Fitting a nanobody to the helix and loops of a diadenosine hexaphosphate hydrolase

The site posed a problem of mixed chemistry. A helix offered leucine and alanine side chains, while the neighbouring loops carried proline, threonine, amides and carboxylates. A binder had to cover the nonpolar surface without stripping water from polar groups that it could not then satisfy. The target was diadenosine hexaphosphate hydrolase (ATP-forming) from Chloroflexota, possibly a single domain of it, and the binder was a nanobody. All structures and binding effects described here were computed, and none was measured.

Target sequence: MNDIGALAMIFDEQGRTLLVHQTYDDCKWAFPGGRVELGEAPWEAAVRETKEETGLEVEIVRLISVYYFSDRETLGFHFLCRVIGGQMRVDGNEISEAAFFEPTQLPTPMTVPARQRLADALANCAQPTLRVYDRVEIIR

Starting nanobody: EVQLQASGGGLVQAGGSLRLSCAASRSIDEFVYLGWYRQAPGKQRELVASIIGDTLKNYPDSVKGRFAISRDNAENTVYLQMNSLKPEDTAVYYCNTLDEVLLSFWGQGTQVTVSS

This is the structural model for those sequences.
């Protein structure tokens, strides 16, 4: 049975992207998001998780990419989102901080697929980008 | 390997204009991000203009309305048009690109000096 994740990719007016600092595992920087729950669509999960983790209310602009992680049988859905409300406030449990980063000065640690999600969003191709990963490397 | 050559700097009076060029050793269509940064002595490098994809341009408030980034794909060149220059624009200006896997390439800087 495949797990499904959903992420929100948000850019500010200066082209910086919003990342959250996780408190678990390797304490990685990642896009807001998480697991899709029972009875929930991936685009609903991206919106819900962003609100829970950052306090921001977002709307879906478009699907950027879908990744399949064959080693874990997991699908990830990655959406370009626009902020429509809320105020930045981290949840404090799973997320220790949130900040906007320039694409040329990303924080560490991050996974290779997390950085690739940003690259796919920057390319902004007309069709969503599909990728397969058989392992996840961490850039420290 | 990507080589970037920034040029067009120089000395200019306040209120004047300069156009910087950044020539790339391969097609700039291959990059997902094109940017200009500057660094004044004793300060951190800061973004002054970027292009994401083909057309999305970004500027910090300090230069918005005065600076314009553009690209010429046929010439593999990125430009920065700088108008209404101020002494605080004095800095070394660098161009930067990111490829489809976010590998970053930086050019050598070109000095811009704005006299009062």
């Amino acid at each position: 049975m495949n797990d499904i994740g959903a992420l929100a990719m948000i850019f500010d007016e200066q082209g910086r992207t919003l990342l959250v600092h996780q408190t678990y595992d390797d304490c990685k920087w990642a896009f807001p998001g998480g697991r899709v729950e029972l009875g929930e669509a991936p685009w609903e999960a991206a919106v819900r998780e962003t609100k829970e983790e950052t306090g921001l209310e977002v709307e879906i602009v478009r699907l950027i990419s879908v990744y399949y992680f064959s080693d874990r049988e997991t699908l990830g859905f990655h959406f370009l989102c626009r902020v429509i409300g809320g105020q930045m406030r981290v949840d404090g449990n799973e997320i220790s901080e949130a900040a906007f980063f320039e694409p040329t000065q990303l924080p560490t640690p991050m996974t290779v697929p997390a950085r690739q999600r940003l690259a796919d969003a920057l390319a902004n191709c007309a069709q969503p980008t599909l990728r397969v990963y058989d392992r996840v490397e961490i850039i420290r | 390997e990507v080589q970037l050559q920034a040029s067009g700097g120089g000395l200019v009076q306040a209120g004047g204009s300069l156009r910087l060029s950044c020539a790339a050793s391969r097609s700039i269509d291959e990059f997902v991000y094109l940017g200009w940064y500057r660094q004044a002595p004793g300060k951190q490098r800061e973004l002054v203009a970027s292009i994401i994809g083909d057309t999305l341009k970004n500027y910090p408030d300090s230069v918005k309305g005065r600076f314009a980034i553009s690209r010429d794909n046929a010439e593999n060149t990125v430009y920065l048009q700088m108008n209404s220059l101020k002494p605080e624009d004095t800095a070394v200006y660098y161009c930067n690109t990111l490829d489809e896997v976010l590998l970053s390439f930086w050019g050598q800087g070109t000095q811009v000096t704005v006299s009062s």

Residues are numbered sequentially along each chain, without an antibody numbering scheme. At the start, the binder's Val32, Ile52 and Gly53 met the target helix around Leu122, while its Glu100 and Leu102 met the stretch from Arg115 to Ala119. The binder's Tyr33, Tyr37 and Leu98 faced the target loop at Pro103 and Thr104, and its Asn58 lay against the target's Gln14. Each variant was built on the best design so far, called the template, and compared with it. All substitutions were in the binder.

The first variant, p.Thr55Gly, replaced a CDR2 threonine that had no stable contact with the target. Given this substitution, the model expected improved binding. Gly55 made no stable contact either, but the binder's Asn58 now also reached the target's Gly15. Glycine permits backbone angles that a branched threonine resists, so it may have let CDR2 settle more comfortably. This variant became the template.

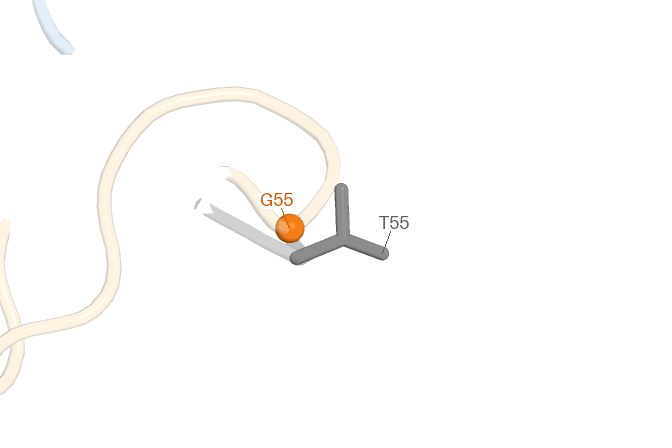
The site of p.Thr55Gly, with the old side chain in gray and the new residue in orange; target residues, blue in these close-ups, are too distant to appear here. The close-ups each come from a single predicted structure, whose polar contacts are dashed; the text goes by what most predictions agree on, which may be fewer bonds.

Further along CDR2, p.Asn58Phe changed the residue resting against the target's Gln14 and Gly15. Following this substitution, the binder was predicted to hold the target more tightly. Phe58 covered the same residues, and the binder's Asp54 gained a hydrogen bond to the target's Asn124. Glycine leaves its backbone exposed, and a flat ring probably covered that surface better than a small amide, with less cost in shedding water. Phe58 was carried forward.

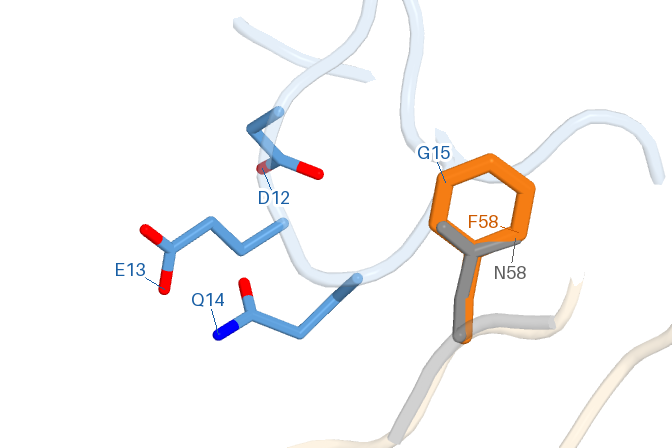
The p.Asn58Phe substitution beside target residues Asp12, Glu13, Gln14 and Gly15.

In CDR3, p.Leu102Tyr altered a leucine nestled against Arg115, Leu118 and Ala119 of the target helix. In the model, the change seemed to hurt badly. Tyr102 hydrogen-bonded to the backbone of the target's Pro103 and touched Leu106, Arg115 and Ala119, but no longer Leu118. The binder's Tyr37 also lost its packing against the target's Thr104. The longer, rigid side chain apparently fitted poorly, and a new hydrogen bond did not compensate. Leu102 stayed.

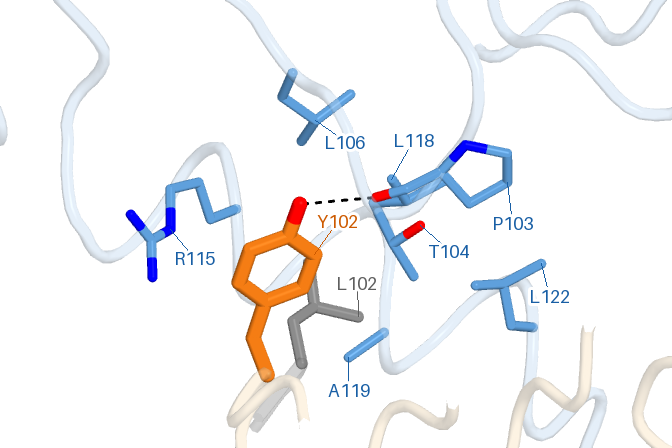
The p.Leu102Tyr substitution among target residues including Pro103, Leu106, Arg115, Leu118 and Ala119.

The substitution p.Tyr33Asn replaced the CDR1 ring that lay over the target's Pro103 and Thr104. Versus the template, this variant was predicted to bind far worse. Asn33 only grazed the target's Thr104 and Leu122, and the hydrogen bond from the binder's Asp54 to Asn124 disappeared. Aromatic rings stack well against proline, and a short amide presumably could not replace that surface. The template was kept.

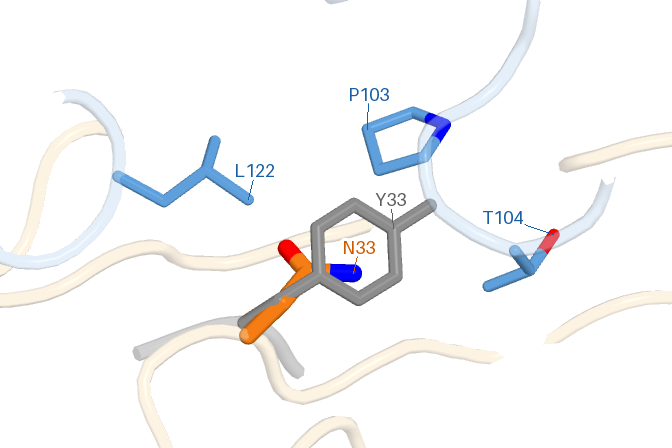
The p.Tyr33Asn substitution with target residues Pro103, Thr104 and Leu122.

The variant p.Leu102Phe returned to the leucine that contacted the target's Arg115, Leu118 and Ala119. With the template as the baseline, it sharply lowered predicted affinity. The model could not place the binder reliably, so there were no contacts to interpret. Together with the tyrosine result, this suggested that the difficulty lay in the ring's bulk or shape, since omitting the hydroxyl offered no rescue. Leucine was again retained.

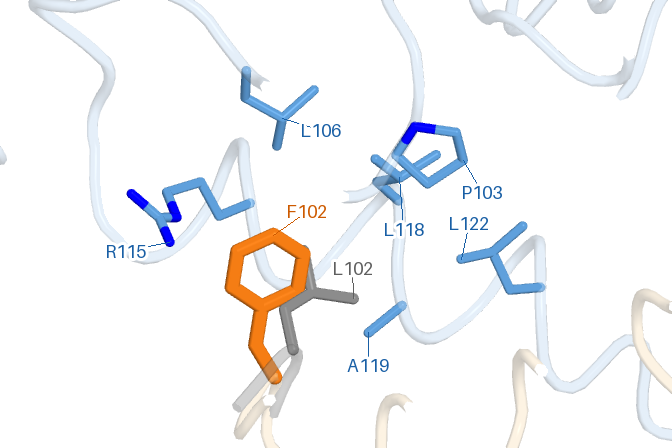
The p.Leu102Phe substitution near target residues including Arg115, Leu118 and Ala119.

The pair p.Tyr33Ala/p.Tyr59Lys changed both the tyrosine over the target's Pro103 and Thr104 and a CDR2 tyrosine that merely brushed its Glu13 and Gln14. Given these substitutions, the model expected greatly diminished binding. No trustworthy arrangement of the complex emerged. Loss of the ring at position 33 was a plausible cause, in light of the asparagine variant, but the effect of Lys59 could not be separated from it. Neither was kept.

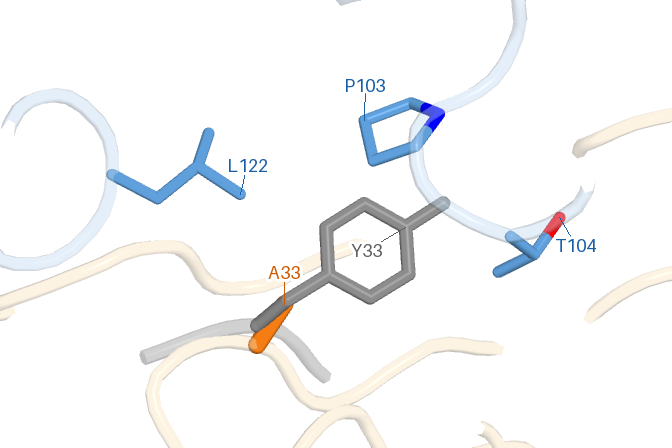
The p.Tyr33Ala substitution with target residues Pro103, Thr104 and Leu122.

With p.Phe58Asp, a carboxylate replaced the ring covering the target's Gln14 and Gly15. Following this change, the binder was predicted to bind much less tightly. Its position on the target became uncertain. Besides giving up the ring's surface, aspartate would have brought negative charge toward a target segment already carrying Asp12 and Glu13, so repulsion may have contributed. Phe58 remained.

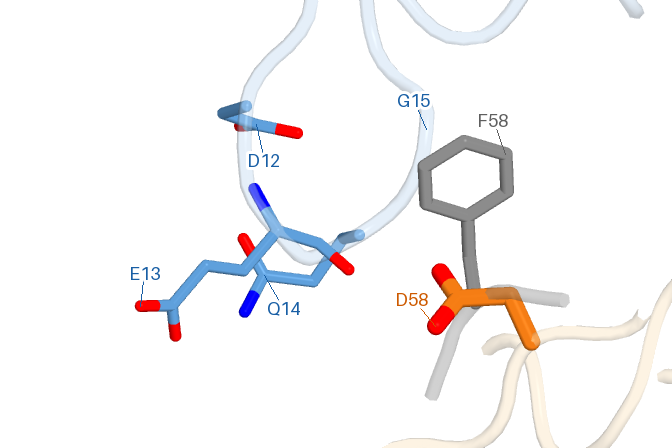
The p.Phe58Asp substitution beside target residues Asp12, Glu13, Gln14 and Gly15.

The substitution p.Ser50Thr added a methyl group to a CDR2 serine with no lasting target contact. The change seemed to hurt predicted binding. Thr50 made only glancing contact with the target's Gln14, which did not explain the loss, although the added branch might have crowded neighbouring binder side chains. Serine was kept.

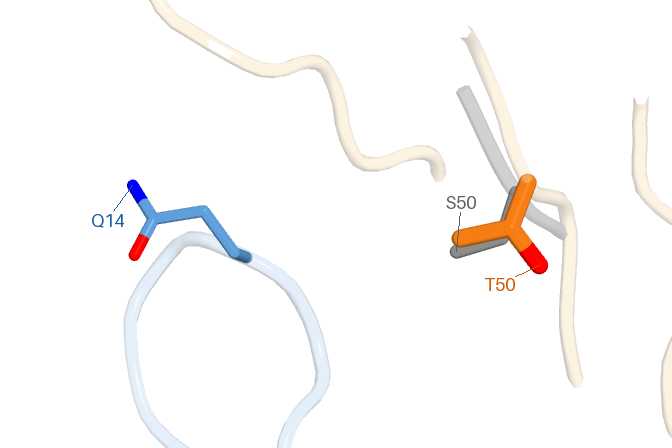
The p.Ser50Thr substitution near the target's Gln14.

The variant p.Asp54Asn/p.Tyr59Phe altered the aspartate hydrogen-bonded to the target's Asn124 and the tyrosine at the fringe of its Glu13 and Gln14. Versus the template, it was predicted to bind better. Asn54 rested against Asn124 without the hydrogen bond, Phe59 remained peripheral, and the binder's Tyr33 gained contact with the target's Leu122. A neutral amide may have been easier to bring against the target than a strongly hydrated carboxylate, though this variant alone could not assign the credit. Both substitutions entered the template.

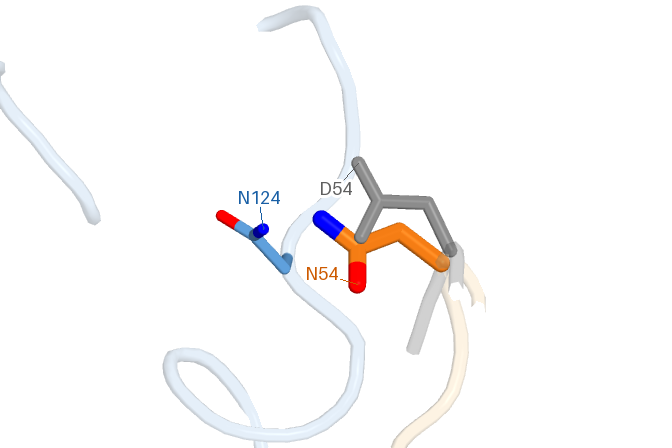
The p.Asp54Asn substitution beside the target's Asn124.

In p.Val32Ile/p.Gly53Ser, the CDR1 valine had lain against the target's Leu122 and Ala123, and the CDR2 glycine had formed a backbone-to-backbone hydrogen bond with Leu122. Relative to the template, the pair lowered predicted affinity. Ile32 additionally reached the target's Ala119, but Ser53 touched Ala123 and lacked the backbone bond. The binder's Tyr33 and Ile52 both lost contact with Leu122. Added bulk probably held the binder off the helix, although either substitution could have been responsible. Both were dropped.

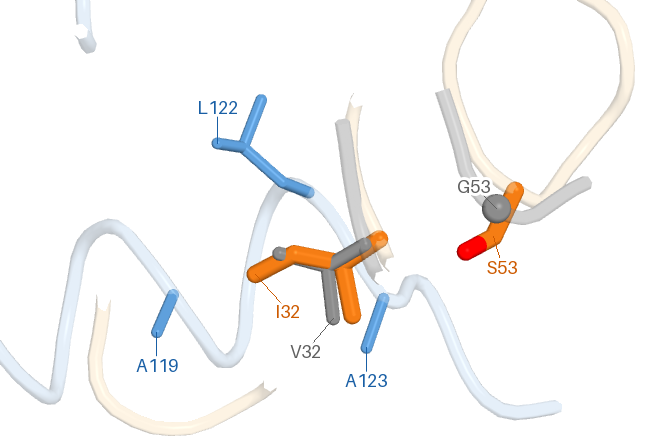
The p.Val32Ile/p.Gly53Ser substitutions with target residues Ala119, Leu122 and Ala123.

The pair p.Ile52Phe/p.Phe58Asn changed the CDR2 isoleucine against the target's Leu122 and restored the original residue opposite its Gln14 and Gly15. Given this combination, the model expected diminished binding. Phe52 reached the target's Phe11 and Gly15 as well as Leu122, Asn58 still touched Gln14 and Gly15, and the binder's Tyr33 lost Leu122. Asparagine had already been less favorable than phenylalanine at position 58, so the reversion might have accounted for the decline, leaving the merit of Phe52 unresolved. The template stood.

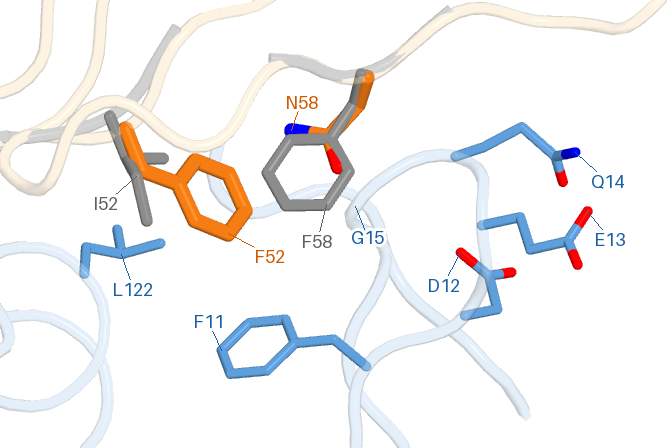
The p.Ile52Phe/p.Phe58Asn substitutions with target residues including Phe11, Gln14, Gly15 and Leu122.

The single substitution p.Ile52Leu exchanged that same neighbour of the target's Leu122 for its isomer. Following it, the binder was predicted to hold the target far less tightly. Leu52 still touched Leu122, and the binder's Phe58 gained contact with the target's Glu13, but Tyr33 again lost Leu122. These modest shifts did not fully explain so large a drop. Isoleucine's branch near the backbone may have supported the local strand and the packing around it. Ile52 was retained.

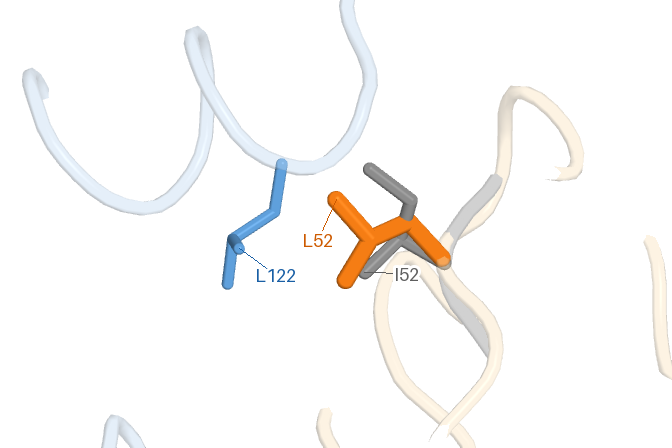
The p.Ile52Leu substitution beside the target's Leu122.

In CDR3, p.Leu103Glu put a charge in place of a leucine with no persistent target contact. The change seemed to do essentially nothing to predicted binding. The binder's Glu103 likewise stayed clear of the target, presumably exposed to solvent, in contrast to its sensitive neighbour Leu102. It was not adopted.

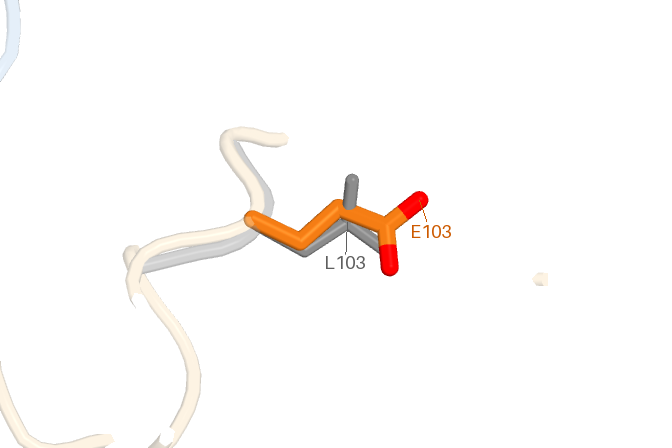
The p.Leu103Glu substitution, with no target residue near enough to be drawn.

At the base of CDR3, p.Asn96His enlarged a residue that only skimmed the target's Thr104. Versus the template, this variant was predicted to bind far worse. His96 pressed more fully against Thr104, so closer contact brought no benefit. The imidazole may have crowded a threonine already served by the binder's Tyr33, Tyr37 and Leu98. Asn96 stayed.

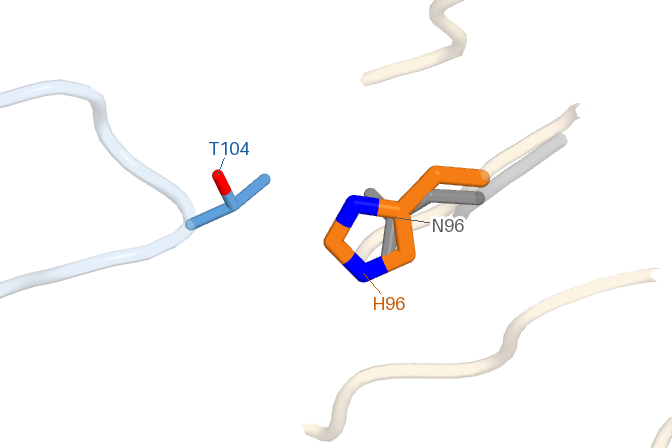
The p.Asn96His substitution beside the target's Thr104.

The substitution p.Phe59Tyr restored the hydroxyl on the ring lying loosely beside the target's Glu13 and Gln14. With the template as the baseline, it left predicted affinity about the same. Tyr59 was just as peripheral. Because the hydroxyl made little difference, the earlier gain from p.Asp54Asn/p.Tyr59Phe most likely came from Asn54. The template kept Phe59.

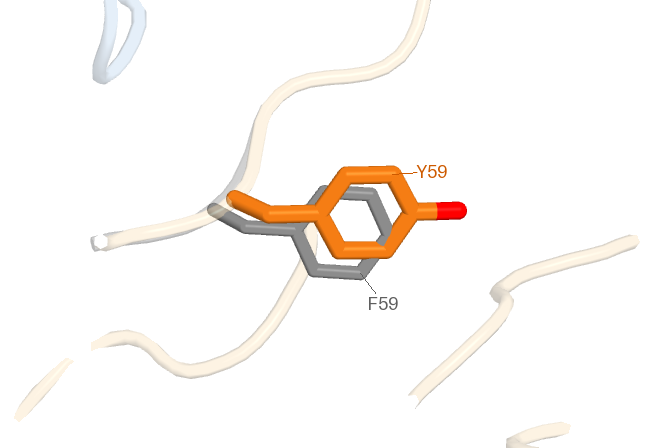
The p.Phe59Tyr substitution, with no target residue close enough to appear.

The best design overall was p.Asp54Asn/p.Thr55Gly/p.Asn58Phe/p.Tyr59Phe. It was predicted to bind far better than the starting nanobody, with a confidently modelled interface. In that complex, the binder's framework Lys64 formed a salt bridge with the target's Glu13, while its Asp61 placed a like charge nearby.

Final nanobody: EVQLQASGGGLVQAGGSLRLSCAASRSIDEFVYLGWYRQAPGKQRELVASIIGNGLKFFPDSVKGRFAISRDNAENTVYLQMNSLKPEDTAVYYCNTLDEVLLSFWGQGTQVTVSS

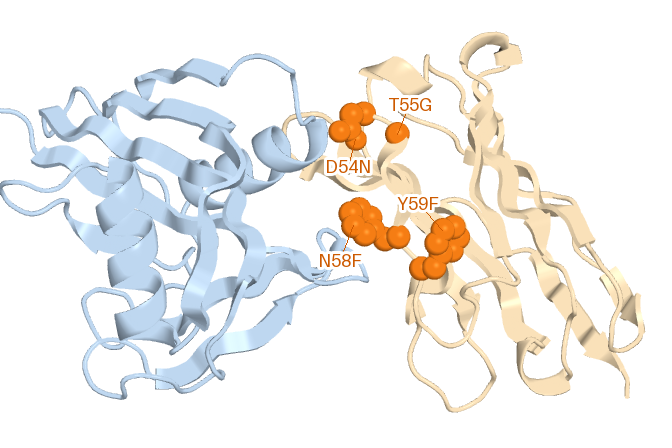
The whole final complex, with the target in pale blue, the binder in pale orange and the side chains that differ from the start as orange spheres.

For this target, the predictions favored a closely fitted, largely nonpolar interface. On the helix, they favored the binder's Leu102 against Arg115, Leu118 and Ala119, and its Ile52 against Leu122. The compact Val32 and Gly53 were best kept as a pair, preserving the backbone hydrogen bond to Leu122. Over the target's Pro103 and Thor104 loop, they favored the aromatic Tyr33, accompanied by Tyr37 and Leu98; those latter residues, like Glu100 with its backbone hydrogen bond to the target's Gln116, were never varied. In CDR2, they favored phenylalanine at 58 over the target's Gln14 and Gly15, glycine at 55, and probably neutral asparagine at 54 beside the target's Asn124. Binder position 59 accepted either phenylalanine or tyrosine, and 103 either leucine or glutamate. The predictions argued against aromatic rings at 102, small residues at 33, leucine at 52, negative charge at 58, and extra bulk at 50 or 96.